# Mutating a minibinder against a Sporomusa cyclic di-GMP phosphodiesterase

The target is a cyclic di-GMP phosphodiesterase from Sporomusa, or possibly one domain of it.

Target sequence: MQKVASLLSLLGKHDPSTLSHCQSVAMQMFEWAACMDFSEREMQKSLTCGMVHDIGKLCLSSTILNKAEPLSEHEETMVKFHPLYGEAILNAMGLAEISRVIRYHRDRYDGCGSPDGLKEAELPFLSRMLAVCDAFDEMTNRRQETSRNLNTQQALQAIKRCAGTRFDPWLCQQFNSYMERIEATRDEYLS

Starting minibinder: MNLSEKYIKMMIIYLKFLNDLYGKLSDEEVKKYVREFMEQKGIPVKEEDVEFILKLFNEVMKNE

Backbone model:
Amino acid sequence: MQKVASLLSLLGKHDPSTLSHCQSVAMQMFEWAACMDFSEREMQKSLTCGMVHDIGKLCLSSTILNKAEPLSEHEETMVKFHPLYGEAILNAMGLAEISRVIRYHRDRYDGCGSPDGLKEAELPFLSRMLAVCDAFDEMTNRRQETSRNLNTQQALQAIKRCAGTRFDPWLCQQFNSYMERIEATRDEYLS
Amino acid sequence: MNLSEKYIKMMIIYLKFLNDLYGKLSDEEVKKYVREFMEQKGIPVKEEDVEFILKLFNEVMKNE
């Protein structure tokens, strides 16, 4: 685990917004796992998967990651395959169980466009959870104060529209329930 | 203590994760993370609760 901390430090220097995104996704994965009554081991695995899911971006230049203009076809391919780079890094660290989750976290539930053709339950359970959390954080981009970002309800609706295609439909329902529970808790304390 | 048992267990599991990730946490680092966790969830930060979690975490790690 201390080698992971060193890589995350490098990721933060390389692209601070990517590290911030990973930290947010890790917390959502952890909280969601707790709401689903996961064991301590699985809750810690969920935290780890969220924290390292974009580690493959260390293999991409900061210019590509921060480019305002549309990416070239070559650049799009490099970004698309960063989960493979992350898998290779994590395998080299002896984290094979985590690396498999990371490899498939951007594959669609329906298997369309997936490099290995995996679909539905063939995808690791945590990969299917991570896909939802990753998309939610990207849609809501809580690190920026802009009107272009979706609010929570808009993001939940966008995720729901992709149930059975991009995302696991059962996990979409569980994510919505988790998000409703969190919102109710915050309202109680604000009262 | 107004914190639920489930919530306390979440806090301890999270602190164990941070301890594994960053190496042994100081008491002040533990308290900082506990306060941050409470703030993220919109829970009022009471120092007596922070101290309770710190003592519990230290006891858990001692017996692990």
């Amino acid at each position: 685990m201390q080698k992971v901390a060193s890589l995350l430090s490098l990721l933060g220097k390389h692209d601070p917004s990517t590290l911030s995104h990973c930290q947010s996704v890790a917390m959502q994965m952890f909280e969601w796992a707790a709401c689903m009554d996961f064991s301590e081991r699985e809750m810690q695995k969920s935290l780890t998967c969220g924290m390292v899911h974009d580690i493959g971006k260390l293999c991409l230049s900061s210019t590509i990651l921060n480019k305002a203009e549309p990416l070239s076809e070559h650049e799009e391919t490099m970004v698309k395959f960063h989960p493979l780079y992350g898998e290779a890094i994590l395998n080299a660290m002896g984290l094979a169980e985590i690396s498999r989750v990371i490899r498939y976290h951007r594959d669609r539930y329906d298997g369309c466009g997936s490099p290995d053709g995996l679909k539905e339950a063939e995808l690791p359970f945590l990969s299917r959870m991570l896909a939802v959390c990753d998309a939610f954080d990207e849609m809501t981009n809580r690190r920026q104060e802009t009107s272009r970002n979706l609010n929570t309800q808009q993001a939940l609706q966008a995720i729901k529209r992709c149930a059975g295609t991009r995302f696991d439909p059962w996990l979409c329902q569980q994510f919505n329930s988790y998000m409703e529970r969190i919102e109710a808790t915050r309202d109680e304390y604000l009262s | 203590m107004n914190l639920s048992e489930k919530y306390i267990k979440m806090m301890i599991i999270y602190l164990k994760f941070l301890n594994d990730l960053y190496g042994k946490l100081s008491d002040e680092e533990v308290k900082k993370y506990v306060r941050e966790f409470m703030e993220q969830k919109g829970i009022p930060v009471k120092e007596e609760d922070v101290e309770f979690i710190l003592k519990l975490f230290n006891e858990v790690m001692k017996n692990e």

All structures here are computed models, and the binding outcomes are predictions drawn from them, not measurements.

## Design 1: Y22R

Does Y22R increase binding, decrease it or leave it unchanged relative to the starting design, our first incumbent?

Prediction: Decreased.

In the binder's first helix, Y22 rests against the target's A5. Arginine finds no lasting partner, and binder F37 also loses touch with target F30. An aromatic ring probably covers alanine's small nonpolar surface better than a flexible, charged chain can. Y22 stays.

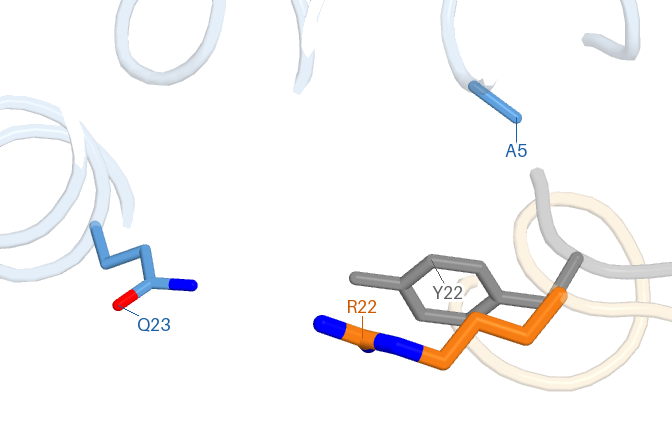
Y22R near target A5 and Q23, with the old side chain in gray, the new one in orange and target residues in blue. Dashes in these pictures mark polar contacts in a single prediction; the description keeps to bonds found in a majority of the models.

## Design 2: M10F

Where does M10F belong: stronger binder, weaker binder or no change?

Prediction: Much weaker binder.

M10, in helix 1, nestles against target F30, E31 and A34. Phenylalanine reaches the same residues, but the binder settles into a different position. Its I13 loses target E40, M43 and Q44, while its F17 picks up F30, E40 and M43. The rigid ring seems unable to fit methionine's space without disturbing the rest of the helix. The incumbent stands.

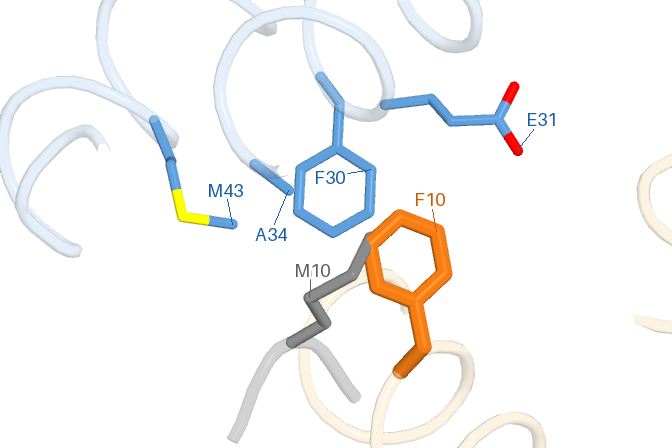
M10F with target F30, E31, A34 and M43.

## Design 3: D20S

Would you keep the D20S variant or drop it?

Prediction: Either way; binding hardly shifts.

D20, late in helix 1, touches the target's M1, and serine does too. That contact apparently needs no negative charge. With nothing gained, the incumbent keeps D20.

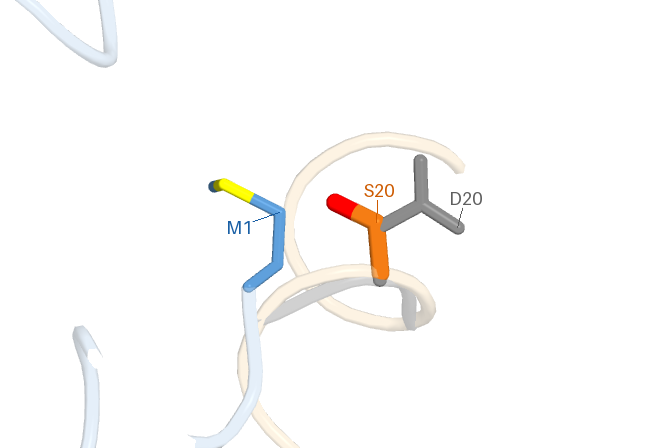
D20S beside target M1.

## Design 4: K6I

Is binding increased, decreased or unchanged by K6I?

Prediction: Increased.

Near the start of helix 1, K6 holds its positive charge close to the target's positive R181. Isoleucine removes that pairing and lies against target A34 and C35. Binder Y7 gains a hydrogen bond to target E31 and binder K41 meets target M27, although binder F17 and F37 give up M51 and F30, respectively.

Trading repulsion for nonpolar contact is the likely benefit, though this mutation cannot separate the two. K6I becomes the incumbent.

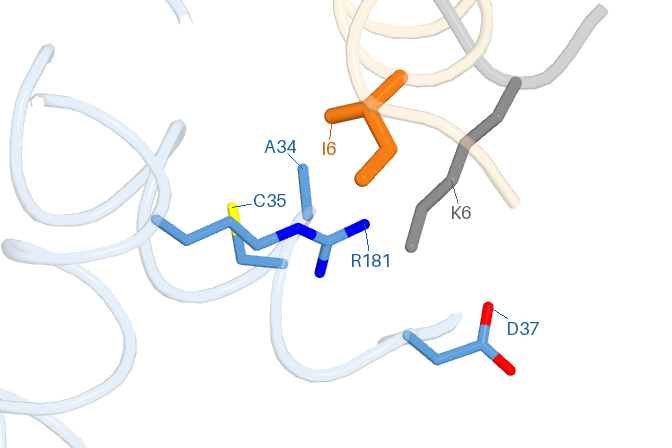
K6I with target A34, C35, D37 and R181.

## Design 5: F17N

Does F17N make a stronger binder, a weaker binder or no difference?

Prediction: A far weaker binder.

The incumbent's F17 extends from helix 1 to target M1, L47 and T48. Asparagine exchanges these contacts for a hydrogen bond to target Q44. Binder Y14 also loses target M27 and L47, and binder D20 loses M1, while binder L21 gains Q2. A small polar group appears to be a poor substitute for the ring's broad hydrophobic surface. F17N is discarded.

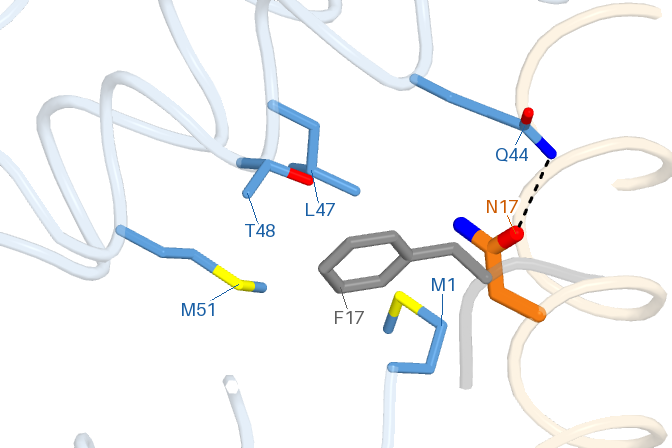
F17N among target M1, Q44, L47, T48 and M51.

## Design 6: Y7F

Should Y7F be kept or dropped?

Prediction: Drop it; binding suffers.

This mutation in helix 1 removes only a hydroxyl, and with it the hydrogen bond to target E31. The remaining ring lies against target I182 and T185, and binder P44 gains target L190. Those contacts do not seem to repay the lost bond, so the incumbent retains tyrosine.

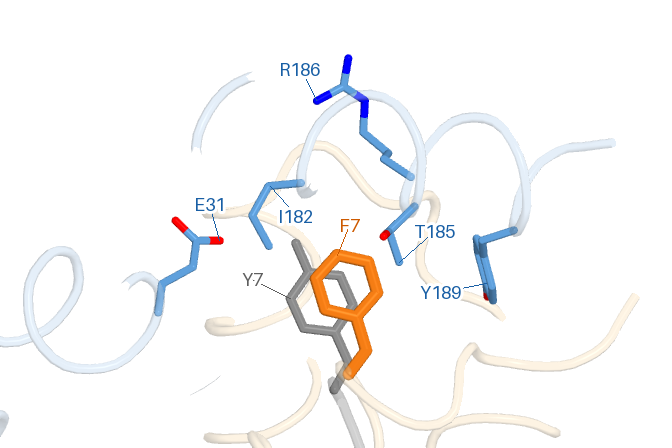
Y7F with target E31, I182, T185, R186 and Y189.

## Design 7: M10L

Does binding go up, go down or stay level with M10L?

Prediction: It goes down.

Leucine preserves methionine's contacts with target F30, E31 and A34, but its neighbors fare less well. Binder I6 leaves target A34 and C35, and binder Y7 loses its bond to E31. Leucine is branched where methionine is slender and flexible, so this result and M10F together suggest that shape matters alongside hydrophobicity. M10 stays.

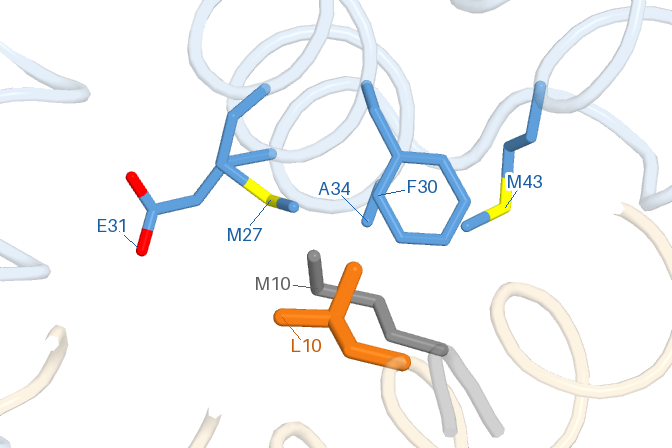
M10L with target M27, F30, E31, A34 and M43.

## Design 8: M10E

Which bin takes M10E: stronger binder, weaker binder or no change?

Prediction: Weaker binder, by a wide margin.

Glutamate abandons methionine's packing and puts a negative charge near the target's negative E31. The binder repositions, breaking the contacts its I6 makes with A34 and C35 and the bond from its Y7 to E31. Y7 now bonds to the backbone of target R186, and binder F17 meets target F30 and E40. Repulsion and lost nonpolar contact probably both contribute. The incumbent is unchanged.

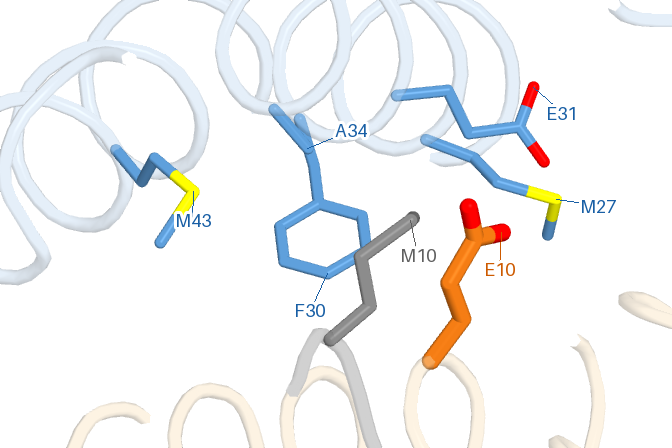
M10E near target M27, F30, E31, A34 and M43.

## Design 9: F17W

Would you hold on to F17W or let it go?

Prediction: Keep it; binding improves.

Like phenylalanine, tryptophan touches target M1 and L47. It also reaches Q44 and M51, and forms a hydrogen bond with T48. Nearby, the backbone of binder I13 gains a hydrogen bond to target Q44.

The larger ring system offers more nonpolar surface plus an NH donor, which plausibly suits this mixture of greasy and polar residues. Asparagine offered a hydrogen bond without that surface. The new incumbent carries K6I and F17W.

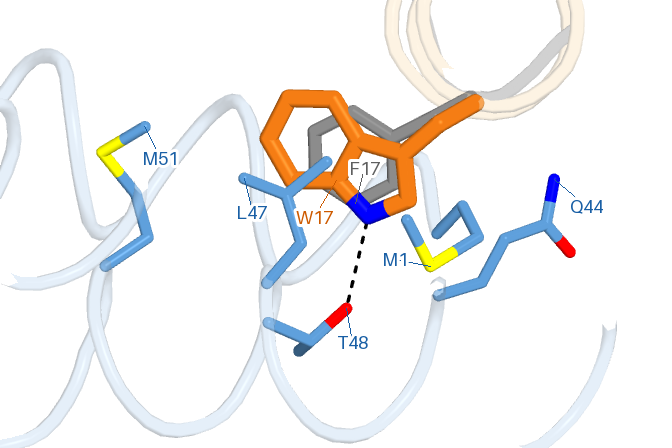
F17W among target M1, Q44, L47, T48 and M51.

## Design 10: K41R

How would you classify binding after K41R: increased, decreased or unchanged?

Prediction: Essentially unchanged.

From the binder's second helix, K41 leans on target M27 and forms a salt bridge with target E31. Arginine does both jobs, suggesting that either long, positive side chain will serve. The incumbent keeps lysine.

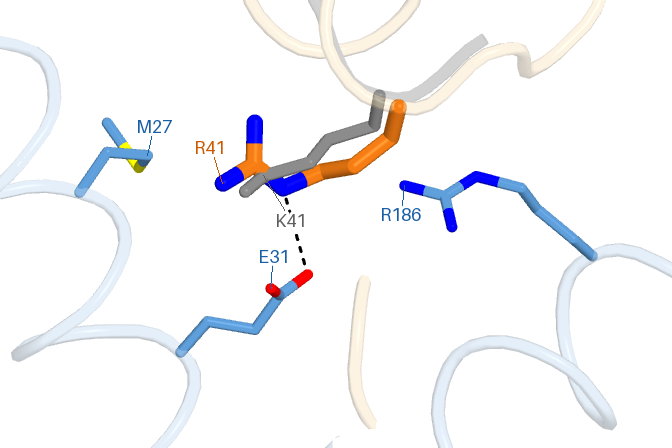
K41R with target M27, E31 and R186.

## Design 11: Q40F

Is the Q40F variant a stronger binder, a weaker binder or about the same?

Prediction: About the same.

Binder Q40, also in helix 2, touches target M27. Phenylalanine maintains that contact and adds target S24. The contacts alone do not explain why the extra packing brings no benefit. Q40F is not carried forward.

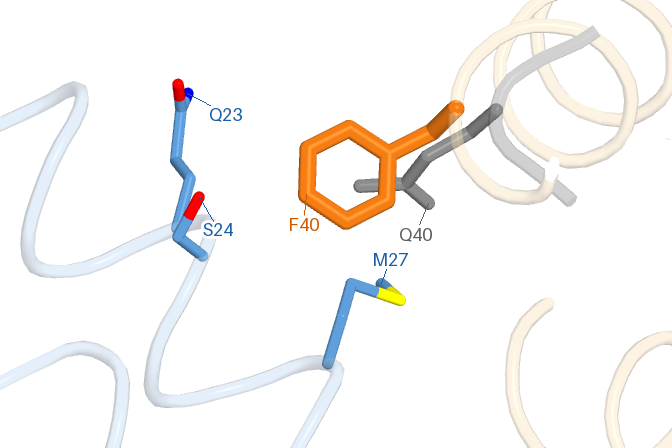
Q40F near target Q23, S24 and M27.

## Design 12: D20N

Is D20N one to keep or one to drop?

Prediction: Either way; binding stays about level.

Asparagine matches aspartate's size without its charge and still touches target M1. The backbone bond from binder I13 to target Q44 disappears at no evident cost. As with serine, position 20 seems tolerant of a small neutral side chain. D20 remains.

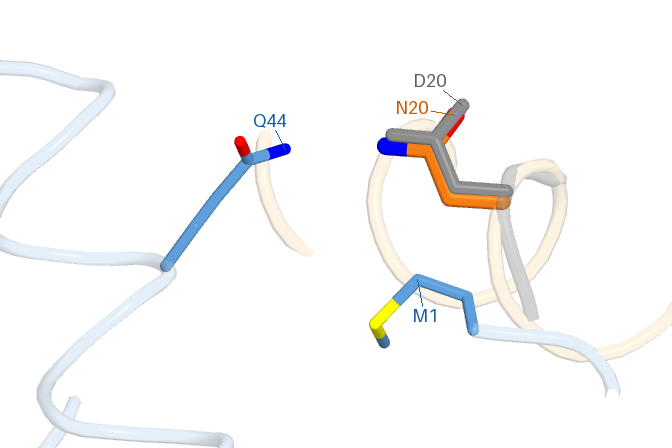
D20N with target M1 and Q44.

## Design 13: L18K

Does L18K raise binding, lower it or leave it unchanged?

Prediction: Unchanged, or nearly so.

Although it sits next to W17 in helix 1, binder L18 has no persistent contact with the target, and neither does lysine. That probably explains why such a large chemical change matters so little. The incumbent holds.

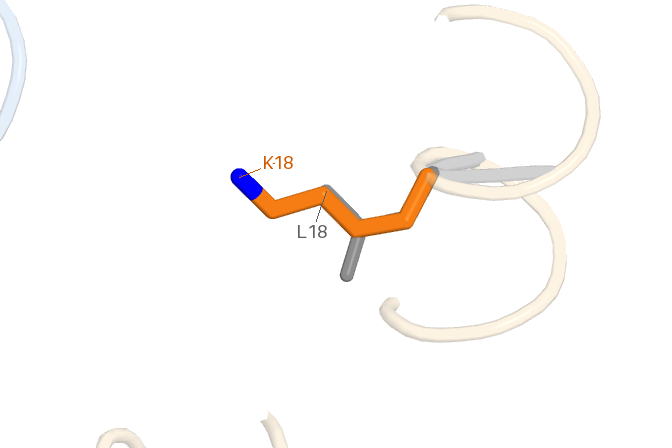
L18K, with no target residue close enough to be drawn.

## Design 14: I43T

How does I43T sort: stronger binder, weaker binder or no change?

Prediction: Weaker binder.

Binder I43 lies in the loop after helix 2, against target Y189. The smaller, more polar threonine only grazes that ring. Binder I6 also loses target A34 and C35, and binder Y7 loses T185, though W17 adds packing against T48. Isoleucine's hydrophobic bulk may help seat the nearby end of helix 1 as well as the loop. I43 stays.

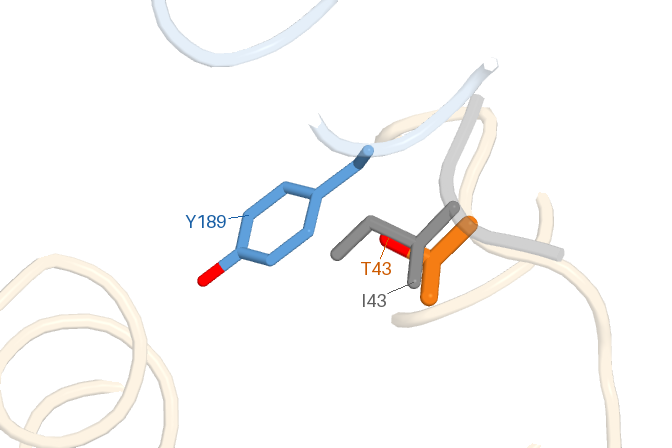
I43T beside target Y189.

## Design 15: N58K

Would you adopt N58K or pass on it?

Prediction: Either way; binding barely moves.

Position 58 is in the binder's third helix, where neither asparagine nor lysine engages the target consistently. The added charge seems to have no partner to act on. Binder L3 loses contact with target Y189 without a noticeable penalty, and the incumbent stays.

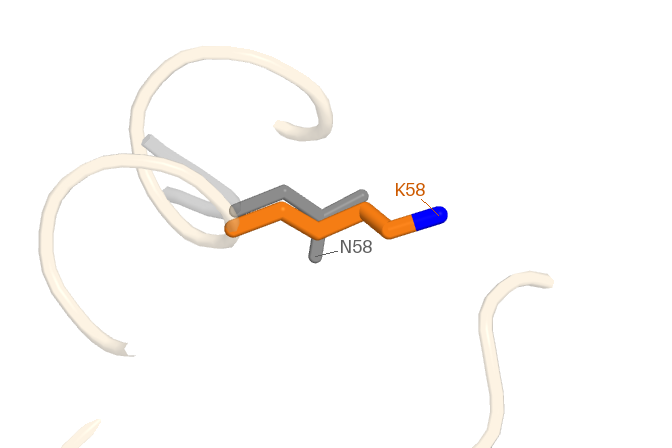
N58K, with no target residue near enough to show.

## Design 16: K24E

With K24E, is binding increased, decreased or unchanged?

Prediction: Effectively unchanged.

The mutation reverses a charge in the binder's loop after helix 1. Neither side chain holds a contact with the target, which likely accounts for the indifference. Binder L3 again slips away from target Y189. K24E is left out.

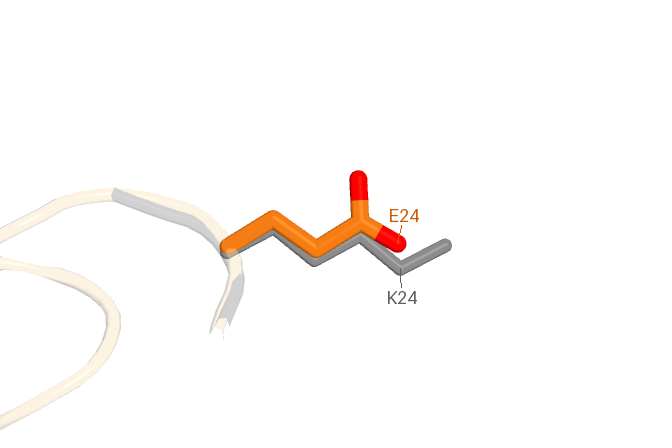
K24E, with no target residue within drawing range.

## The final design

The best design overall is design 9, which combines K6I and F17W. It is predicted to bind far better than the starting minibinder, and its interface is modeled with confidence.

Final sequence: MNLSEIYIKMMIIYLKWLNDLYGKLSDEEVKKYVREFMEQKGIPVKEEDVEFILKLFNEVMKNE

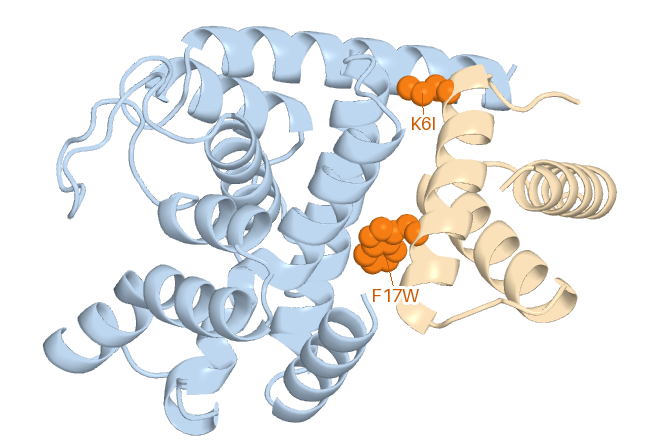
The final complex, with the target in pale blue, the binder in pale orange and the side chains changed by K6I and F17W as orange spheres.

## What this target wants from a binder

The predictions favor a largely hydrophobic face on binder helix 1, with a few well-placed polar groups. They favor isoleucine at position 6 against target A34 and C35, and tyrosine at 7 for its hydroxyl bond to target E31. Position 10 does best with flexible methionine against target F30, E31 and A34. Position 17 wants a large aromatic, with tryptophan the best tried, spanning target M1, Q44, L47 and M51 and bonding to T48. Tyrosine at 22 covers target A5.

Binder I13, Y14 and L21 complete that face, and K16 pairs with target E40, though none of these is tested by mutation. Beyond helix 1, the models favor a hydrophobic residue at binder position 43 against target Y189, and accept lysine or arginine at 41 opposite target E31. The substitutions tried at 18, 20, 24, 40 and 58 make little predicted difference.

The predictions argue against lysine at position 6 near target R181, against a ring, a branch or an acid at 10, and against removing the hydroxyl at 7. They also disfavor trading the hydrophobic surface at 17, 22 or 43 for a polar or charged side chain.